A binder for this site on a DUF2262 domain-containing protein from Bacteroidota faces a mixed chemical problem. Aspartates and an arginine lie among methionines, aromatic rings and glycines, so covering the nonpolar surface risks taking water away from charged groups that then need new partners.

The target sequence: MKKELANPPSNERDRELWMQHGAGYIIFENIRKYAIDRLPAEIDENLREAHLKTIDNTIYGMMMQMDGIFDPLENENYHLALQTTIVLYEDGEVIEELNTLDGDGMCMGFHGWMENDFGNDEIVNH

The starting design, a 68-residue minibinder: NDELRMGLYAAKYFLENDGDIIQIRHIVEQMEKVKARSEKDPDVDKEMLKEFTESLEKLTAKLKKLEQ

Here is the predicted structure of the unmutated complex.
Amino acid sequence: MKKELANPPSNERDRELWMQHGAGYIIFENIRKYAIDRLPAEIDENLREAHLKTIDNTIYGMMMQMDGIFDPLENENYHLALQTTIVLYEDGEVIEELNTLDGDGMCMGFHGWMENDFGNDEIVNH
Amino acid sequence: NDELRMGLYAAKYFLENDGDIIQIRHIVEQMEKVKARSEKDPDVDKEMLKEFTESLEKLTAKLKKLEQ
């Protein structure tokens, strides 16, 4: 099935939320789906559920990292930051960027995405 | 109303399931921001805001208990 990006909302705030839900969609369709697809085809139901919990806990930890709630990796002079930016391109040009540190919370969005709810505006056509 | 719905999913999860204090504190903080914005929005779904506020109060109480 081909996944085609729906057009962004015209309202700036709606588009900001849509971009964050879009990031969630990308993570779920690529990272989460990949991990689930790696589970053995013939696996005990209880063991499958345990692996699914581990997968989802791992993704949640990624959401926490993207939200910036873990302690920084630093010393008195230096710190390392792993940051995530959602970038919207129009005809190959960057028209909008959103650092997830400045967003509305990837952790909060995670719970909706687990329910297959990616917000008010479609991420993909069909 | 998008933000209210996402907060409701998160709050219901942590009210029904175990979560660590860091996770719950972060959700409470984000929900408080959503509530502040939603109260200023004249077009907000008032029933959803009421449910959201009630869930935030319950989750805040759970957080306080965990922080003891």
């Amino acid at each position: 099935m081909k996944k085609e990006l729906a057009n962004p909302p015209s309202n700036e705030r709606d588009r900001e939320l849509w971009m964050q839900h879009g990031a969630g969609y990308i993570i779920f369709e690529n990272i989460r789906k990949y991990a689930i697809d790696r589970l053995p085809a013939e696996i005990d139901e209880n063991l499958r559920e345990a692996h699914l919990k581990t997968i989802d806990n791992t993704i949640y930890g990624m959401m926490m990292q993207m939200d910036g709630i873990f302690d920084p990796l630093e010393n008195e002079n230096y710190h390392l930051a792993l940051q995530t930016t959602i970038v919207l391109y129009e005809d190959g040009e960057v028209i909008e960027e959103l650092n997830t540190l400045d967003g509305d919370g990837m952790c909060m969005g995670f719970h909706g995405w687990m329910e297959n709810d990616f917000g008010n505006d479609e991420i993909v056509n069909h | 109303n998008d933000e209210l719905r996402m907060g409701l999913y998160a709050a219901k999860y942590f009210l029904e399931n175990d979560g660590d204090i860091i996770q719950i504190r972060h959700i409470v903080e984000q929900m408080e921001k959503v509530k502040a914005r939603s109260e200023k929005d004249p077009d907000v779904d008032k029933e959803m805001l009421k449910e959201f506020t009630e869930s935030l109060e319950k989750l805040t109480a759970k957080l306080k208990k965990l922080e003891q």

The binder meets the target with its first two helices. All structures and outcomes here are computed by a model, so they are plausible but have not been measured.

Problem: What do E3Q and R5K, both in the binder's first helix, do to the starting design?

Solution: Predicted binding is weaker, and the start remains the running best. Neutral Q3 still touches target L17 but gives up the salt bridge to target R13. K5 keeps the salt bridge to target D117 but loses arginine's hydrogen bond to target N120. Either loss could contribute.

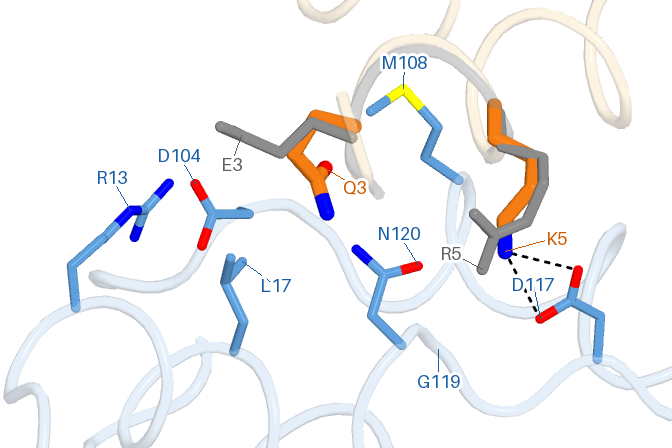
E3Q and R5K near target R13, L17, D117 and N120, with old side chains gray, new ones orange and target residues blue. Throughout, dashed lines are the polar contacts of just the one model drawn; the text counts only contacts that most of the models share.

Problem: How does a mutant with M6F in helix 1 and Q23E in helix 2 fare?

Solution: The modelled interface improves, and both substitutions are carried forward. M6 lay against target H21 and D117, while F6 also reaches target G109, G112, W113, F118 and G119. Glycines leave backbone exposed, which plausibly suits a flat ring. E23 stays against target Y60 and adds target M64, so the credit may be shared.

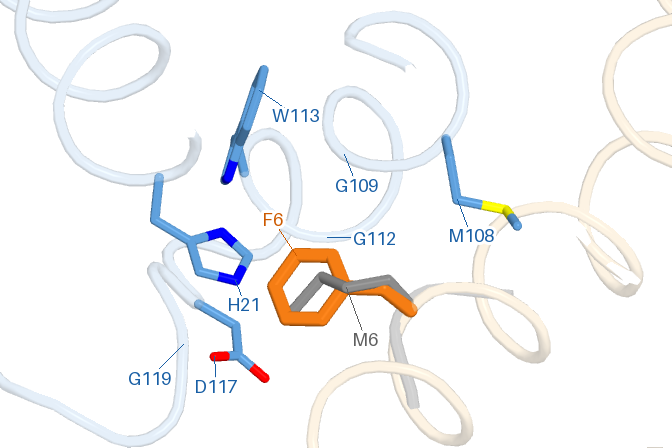
M6F among target H21, G109, G112, W113 and D117.

Problem: What happens with F14L, further along helix 1?

Solution: Predicted affinity falls, so F14 stays. Its ring rests against target H111, whereas leucine finds no lasting partner, probably because it has less reach. Binder E23 also trades its contact with target M64 for a hydrogen bond to target Y60.

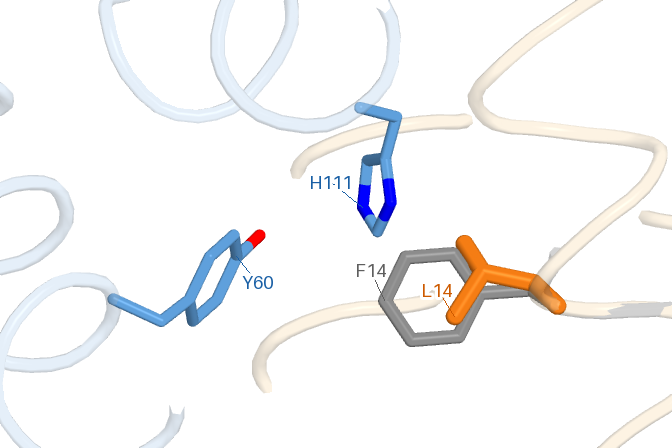
F14L beside target Y60 and H111.

Problem: What comes of combining D2E, F6W and Y13F in helix 1?

Solution: The modelled interface deteriorates sharply. W6 lies toward target D104 and M108, away from target G112, W113 and D117 through G119, suggesting that the larger ring does not fit where phenylalanine did. E2 keeps the hydrogen bond to target H21, but loses the one to the backbone of target N120 and nears the like charge of target D121. F13 touches target H111 as tyrosine did. None of these is kept.

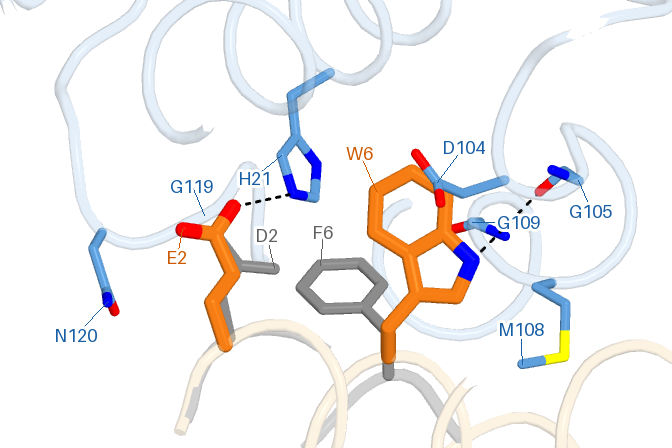
F6W and D2E with target H21, D104, M108, G109 and N120.

Problem: How does the running best respond to F14Y in helix 1 with M31L in helix 2?

Solution: Predicted binding is much weaker. Y14 keeps target H111 and gains a hydrogen bond to target Y60, and L31 touches target M108 as methionine did. The visible loss is elsewhere, as binder H26 parts from target D67. These contacts do not clearly explain so large a drop, but they show that a new hydrogen bond is no guarantee of progress.

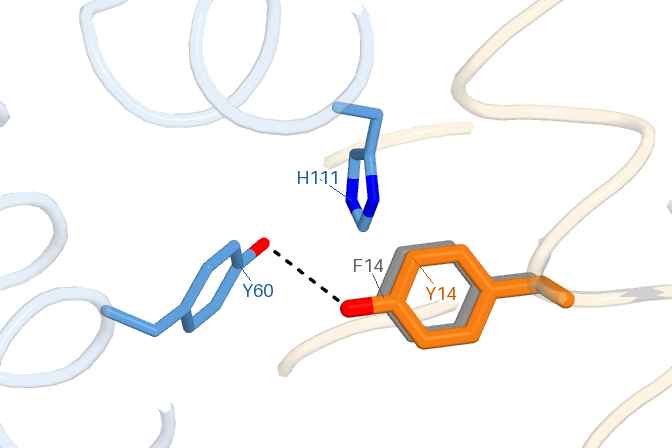
F14Y next to target Y60 and H111.

Problem: What is the effect of L4I in helix 1 together with R37Y in helix 2?

Solution: Predicted affinity falls steeply. Position 4 has no stable contact with the target in either form. R37 forms a salt bridge with target D104, despite lying near the positive target R13, and tyrosine engages neither. Losing that charge pair is the likelier cause, though β-branched isoleucine could also unsettle its helix.

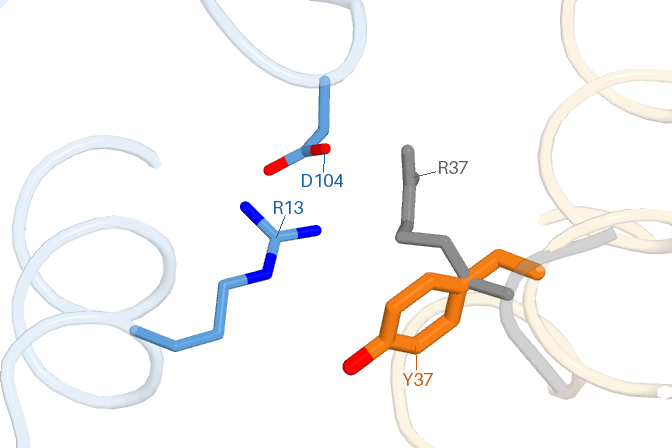
R37Y with target R13 and D104.

Problem: What does H26F, in helix 2, do alone?

Solution: Predicted binding is stronger, and F26 joins the running best. Histidine made a hydrogen bond to target D67. Phenylalanine gives that up, stays against target D67, I69 and C107, and adds target G105. This patch seems to reward nonpolar cover more than that bond.

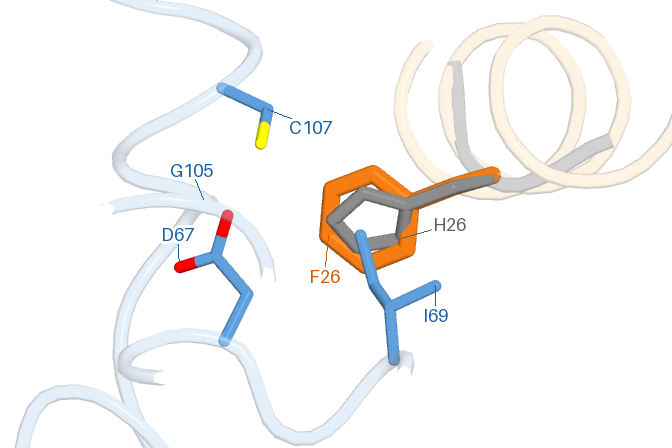
H26F against target D67, I69, G105 and C107.

Problem: What if both helices receive a leucine, through F6L and I27L?

Solution: The modelled interface deteriorates badly. L6 touches only target M108 and G109, abandoning most of the surface the ring covered, and binder D2 loses its hydrogen bond to the backbone of target N120. L27 meets target M108 as isoleucine did. The contacts point toward position 6, although this mutant cannot separate the substitutions.

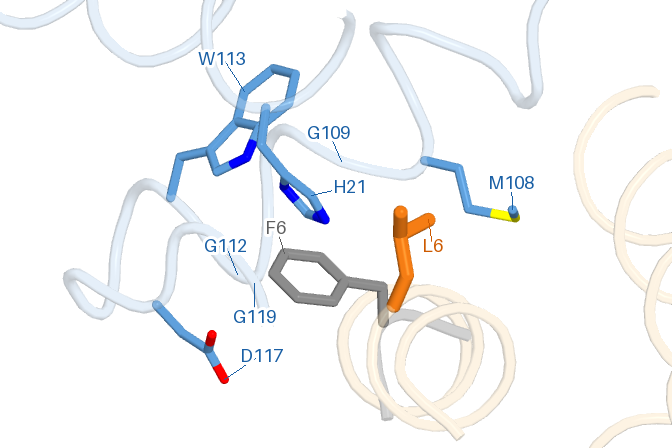
F6L near target H21, M108, G109, G112 and W113.

Problem: Where do Y9E in helix 1, plus E23Y and M31W in helix 2, lead?

Solution: Predicted binding is far weaker, and the model cannot place the binder reliably, so there are no new contacts to interpret. In the running best, Y9 lies across target H111, G112 and E115 and hydrogen-bonds to target D117, E23 meets target Y60 and M64, and M31 meets target M108. A glutamate beside acidic residues, or crowding by the new rings, might be responsible.

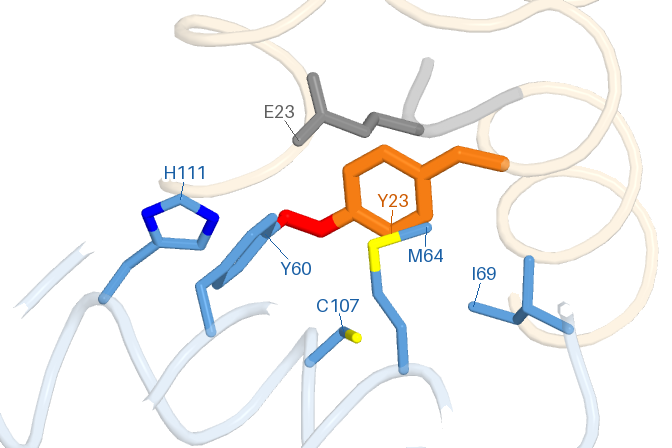
E23Y with target Y60, M64, I69, C107 and H111.

Problem: What follows from I27V in helix 2?

Solution: Predicted affinity is essentially unchanged, and I27 is retained. Valine is one carbon smaller but still reaches target M108, so that carbon appears to matter little here.

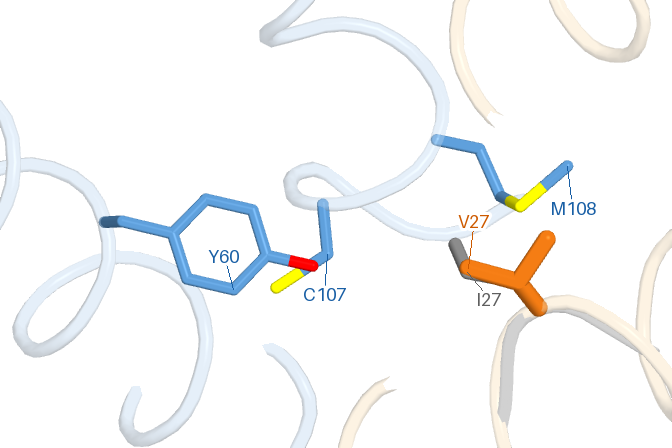
I27V near target Y60, C107 and M108.

Problem: How do N1Q at the binder's N-terminus, Q30R in helix 2 and S55L in helix 3 work together?

Solution: Predicted affinity rises, and this mutant becomes the running best. N1 only grazed target N120, whereas the longer Q1 hydrogen-bonds to it. R30 stays against target M108 and adds hydrogen bonds to the backbone of target G103 and D104, a natural role for arginine, whose tip can donate to several carbonyls. L55, like the serine before it, has no persistent target contact. The individual contributions are unresolved.

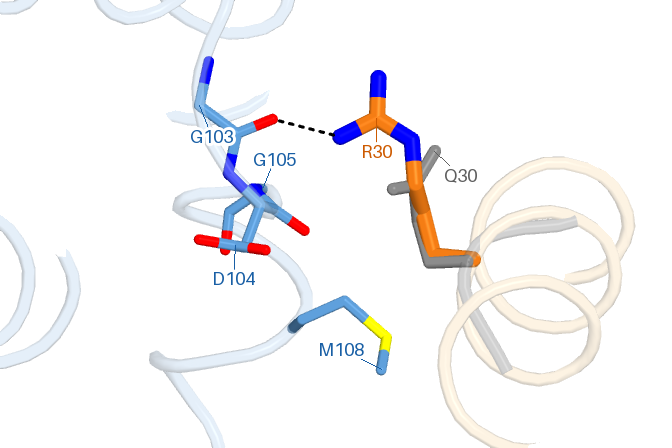
Q30R beside target G103, D104, G105 and M108.

Problem: What happens when E3P and Y13R in helix 1 accompany E23L in helix 2?

Solution: There is a large fall in predicted affinity. P3 loses the salt bridge to target R13, and neighbouring binder D2 slips from target G119 and N120, perhaps because proline alters the start of the helix. The binder's new arginine still touches target H111 but lacks tyrosine's hydrogen bond to target K53. L23 keeps target Y60 and loses target M64.

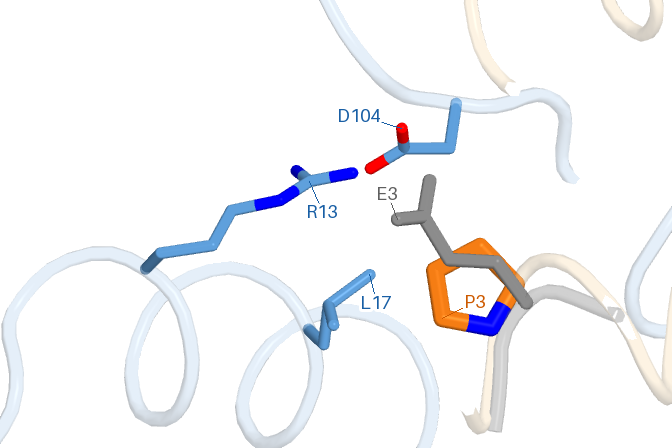
E3P with target R13, L17 and D104.

Problem: What does reversing a charge in helix 1 with E3K do?

Solution: Predicted binding becomes much weaker. Position 3 sits between opposite charges, with glutamate pairing with target R13 while lying close to target D104. Lysine instead pairs with D104, faces repulsion from R13 and loses contact with target L17. The salt bridges are apparently not interchangeable, possibly because binder R37 already offers D104 a partner.

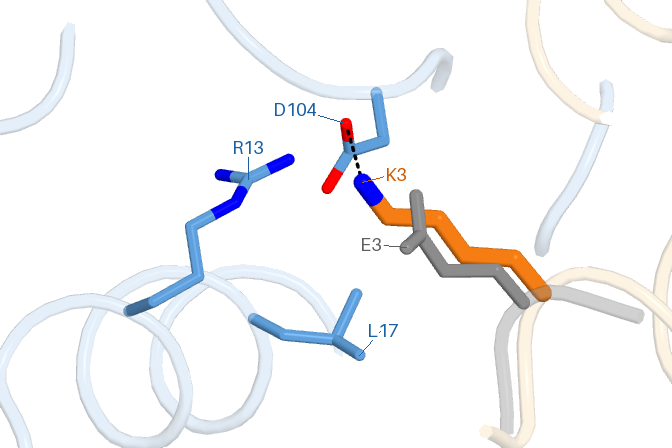
E3K near target R13, L17 and D104.

Problem: How does the design fare with G7A and Y9T in helix 1 and F26H in helix 2?

Solution: The modelled interface deteriorates. A7 only brushes target M108, as glycine did. The short T9 keeps target H111 but loses target G112, E115 and D117, hydrogen bond included. H26 regains its bond to target D67 and loses target G105. Histidine was already the poorer choice there, so both positions 9 and 26 may contribute.

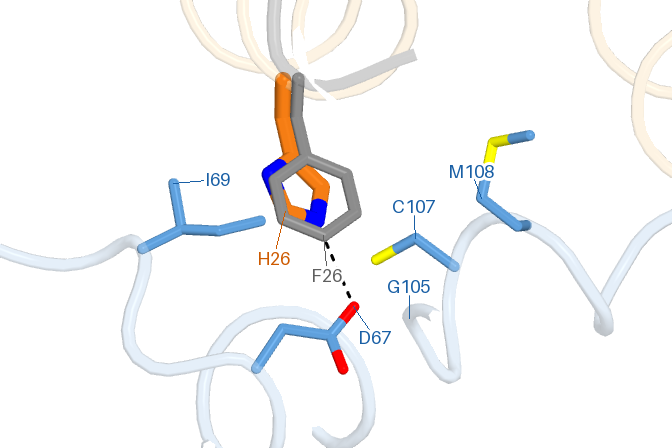
F26H beside target D67, I69, G105 and C107.

Problem: What does F14L do in the present running best?

Solution: Predicted binding is weaker, as before. Leucine again fails to hold target H111, and binder E23 again leaves target M64. Binder R30 also loses its hydrogen bonds to the backbone of target G103 and D104, hinting that this helix 1 ring helps position helix 2.

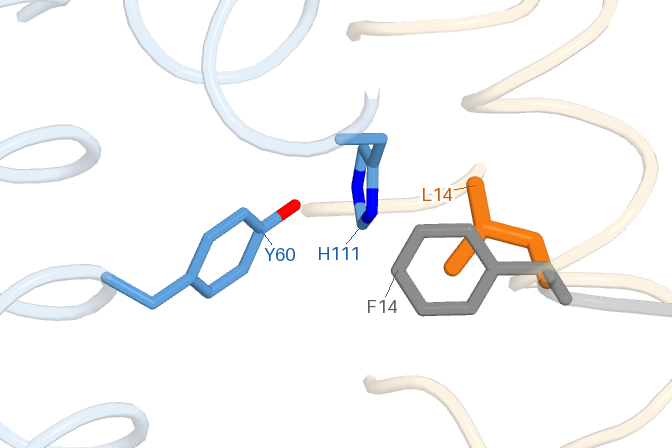
F14L with target Y60 and H111.

Problem: What results from Q1N and D2T, at the start of the binder?

Solution: Predicted affinity falls a long way. N1 loses glutamine's hydrogen bond to target N120. D2 linked target H21 to the backbone of N120, while T2 bonds only to N120. Binder F6 also loses target F118 and G119, suggesting that the binder's tip helps seat the ring against this loop.

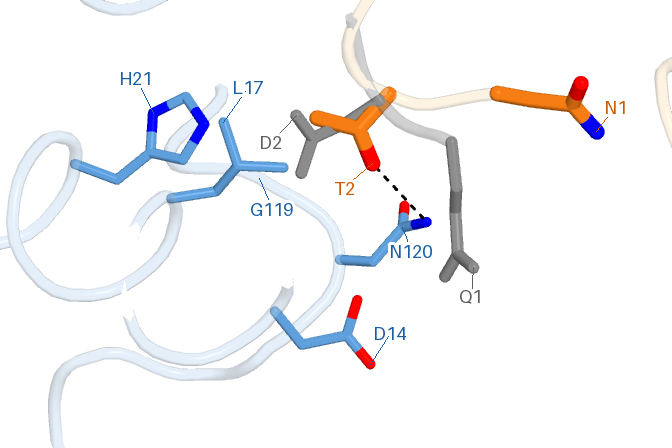
D2T and Q1N near target L17, H21, G119 and N120.

Problem: What about E23R, F26Y and I27L, all in helix 2?

Solution: The modelled interface deteriorates greatly, despite new hydrogen bonds from R23 to target N57 and from Y26 to target D67. In exchange, position 23 loses target M64, position 26 loses target G105 and position 27 loses target C107. Binder R30 also drops its bond to the backbone of target D104. Close packing may be worth more here than added polar contacts.

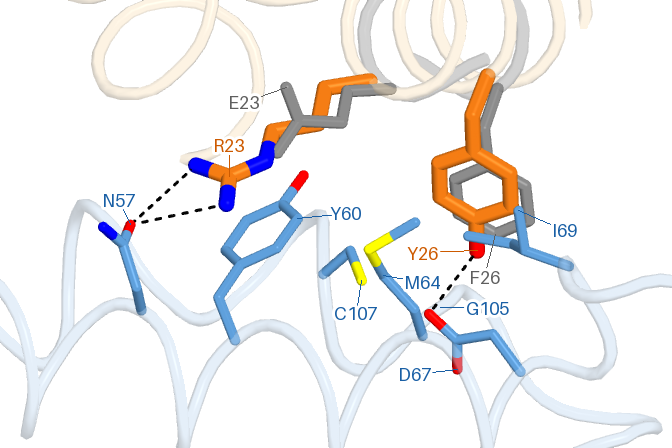
F26Y and E23R among target N57, Y60, M64, D67, I69 and C107.

Problem: What does F6L do as the only substitution?

Solution: Predicted binding is far weaker. Of the broad surface under this helix 1 ring, leucine keeps only target H21, and binder D2 loosens from target G119 and N120. Position 6 alone can therefore cause a large loss. Taken with the methionine and tryptophan variants, this suggests that shape matters as well as hydrophobicity.

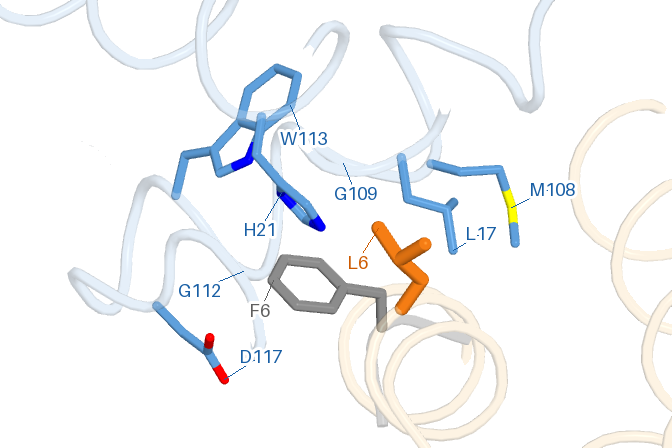
F6L with target H21, G109, G112, W113 and D117.

Problem: How does a mutant with D2N in helix 1 and M31F in helix 2 compare?

Solution: Predicted affinity falls sharply. N2 keeps the hydrogen bond to target H21 but loses target G119 and the bond to the backbone of target N120, plausibly because an amide accepts hydrogen bonds less well than a carboxylate. F31 still touches target M108, but binder I27 no longer does, so crowding is another possible cause.

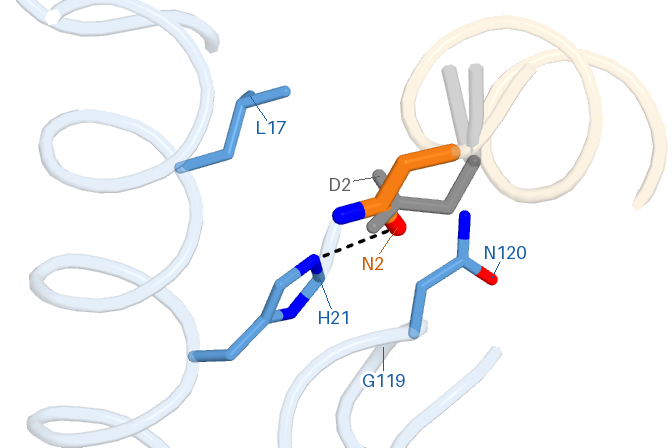
D2N beside target L17, H21, G119 and N120.

The best design overall carries N1Q, M6F, Q23E, H26F, Q30R and S55L. Its interface is modelled with confidence, and its predicted binding is much stronger than that of the start.

Its sequence: QDELRFGLYAAKYFLENDGDIIEIRFIVERMEKVKARSEKDPDVDKEMLKEFTELLEKLTAKLKKLEQ

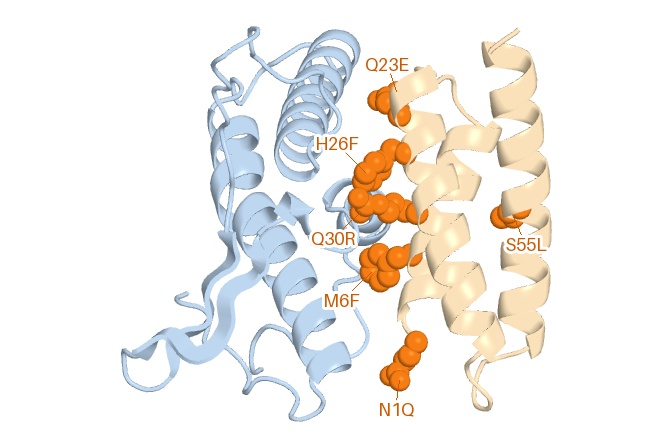
The final complex, with the target pale blue, the binder pale orange and side chains that differ from the start as orange spheres.

On binder helix 1, the predictions favor phenylalanine at position 6, against target H21 and the glycine-rich surface around target W113, and another at position 14, against target H111. Glutamate suits position 3, where it pairs with target R13. Evidence from combined substitutions also supports aspartate at position 2, between target H21 and N120, and arginine at 5 and tyrosine at 9, both engaging target D117.

On helix 2, they favor phenylalanine at position 26, over target I69 and C107, and accept isoleucine or valine at 27, against target M108. Less certainly, they favor glutamate at 23, along target Y60 and M64, and arginines at 30 and 37, for the backbone and side chain of target D104 respectively. They argue against replacing the rings at 6 and 14 with leucine, reversing the charge at 3, and giving up close packing merely to add a hydrogen bond.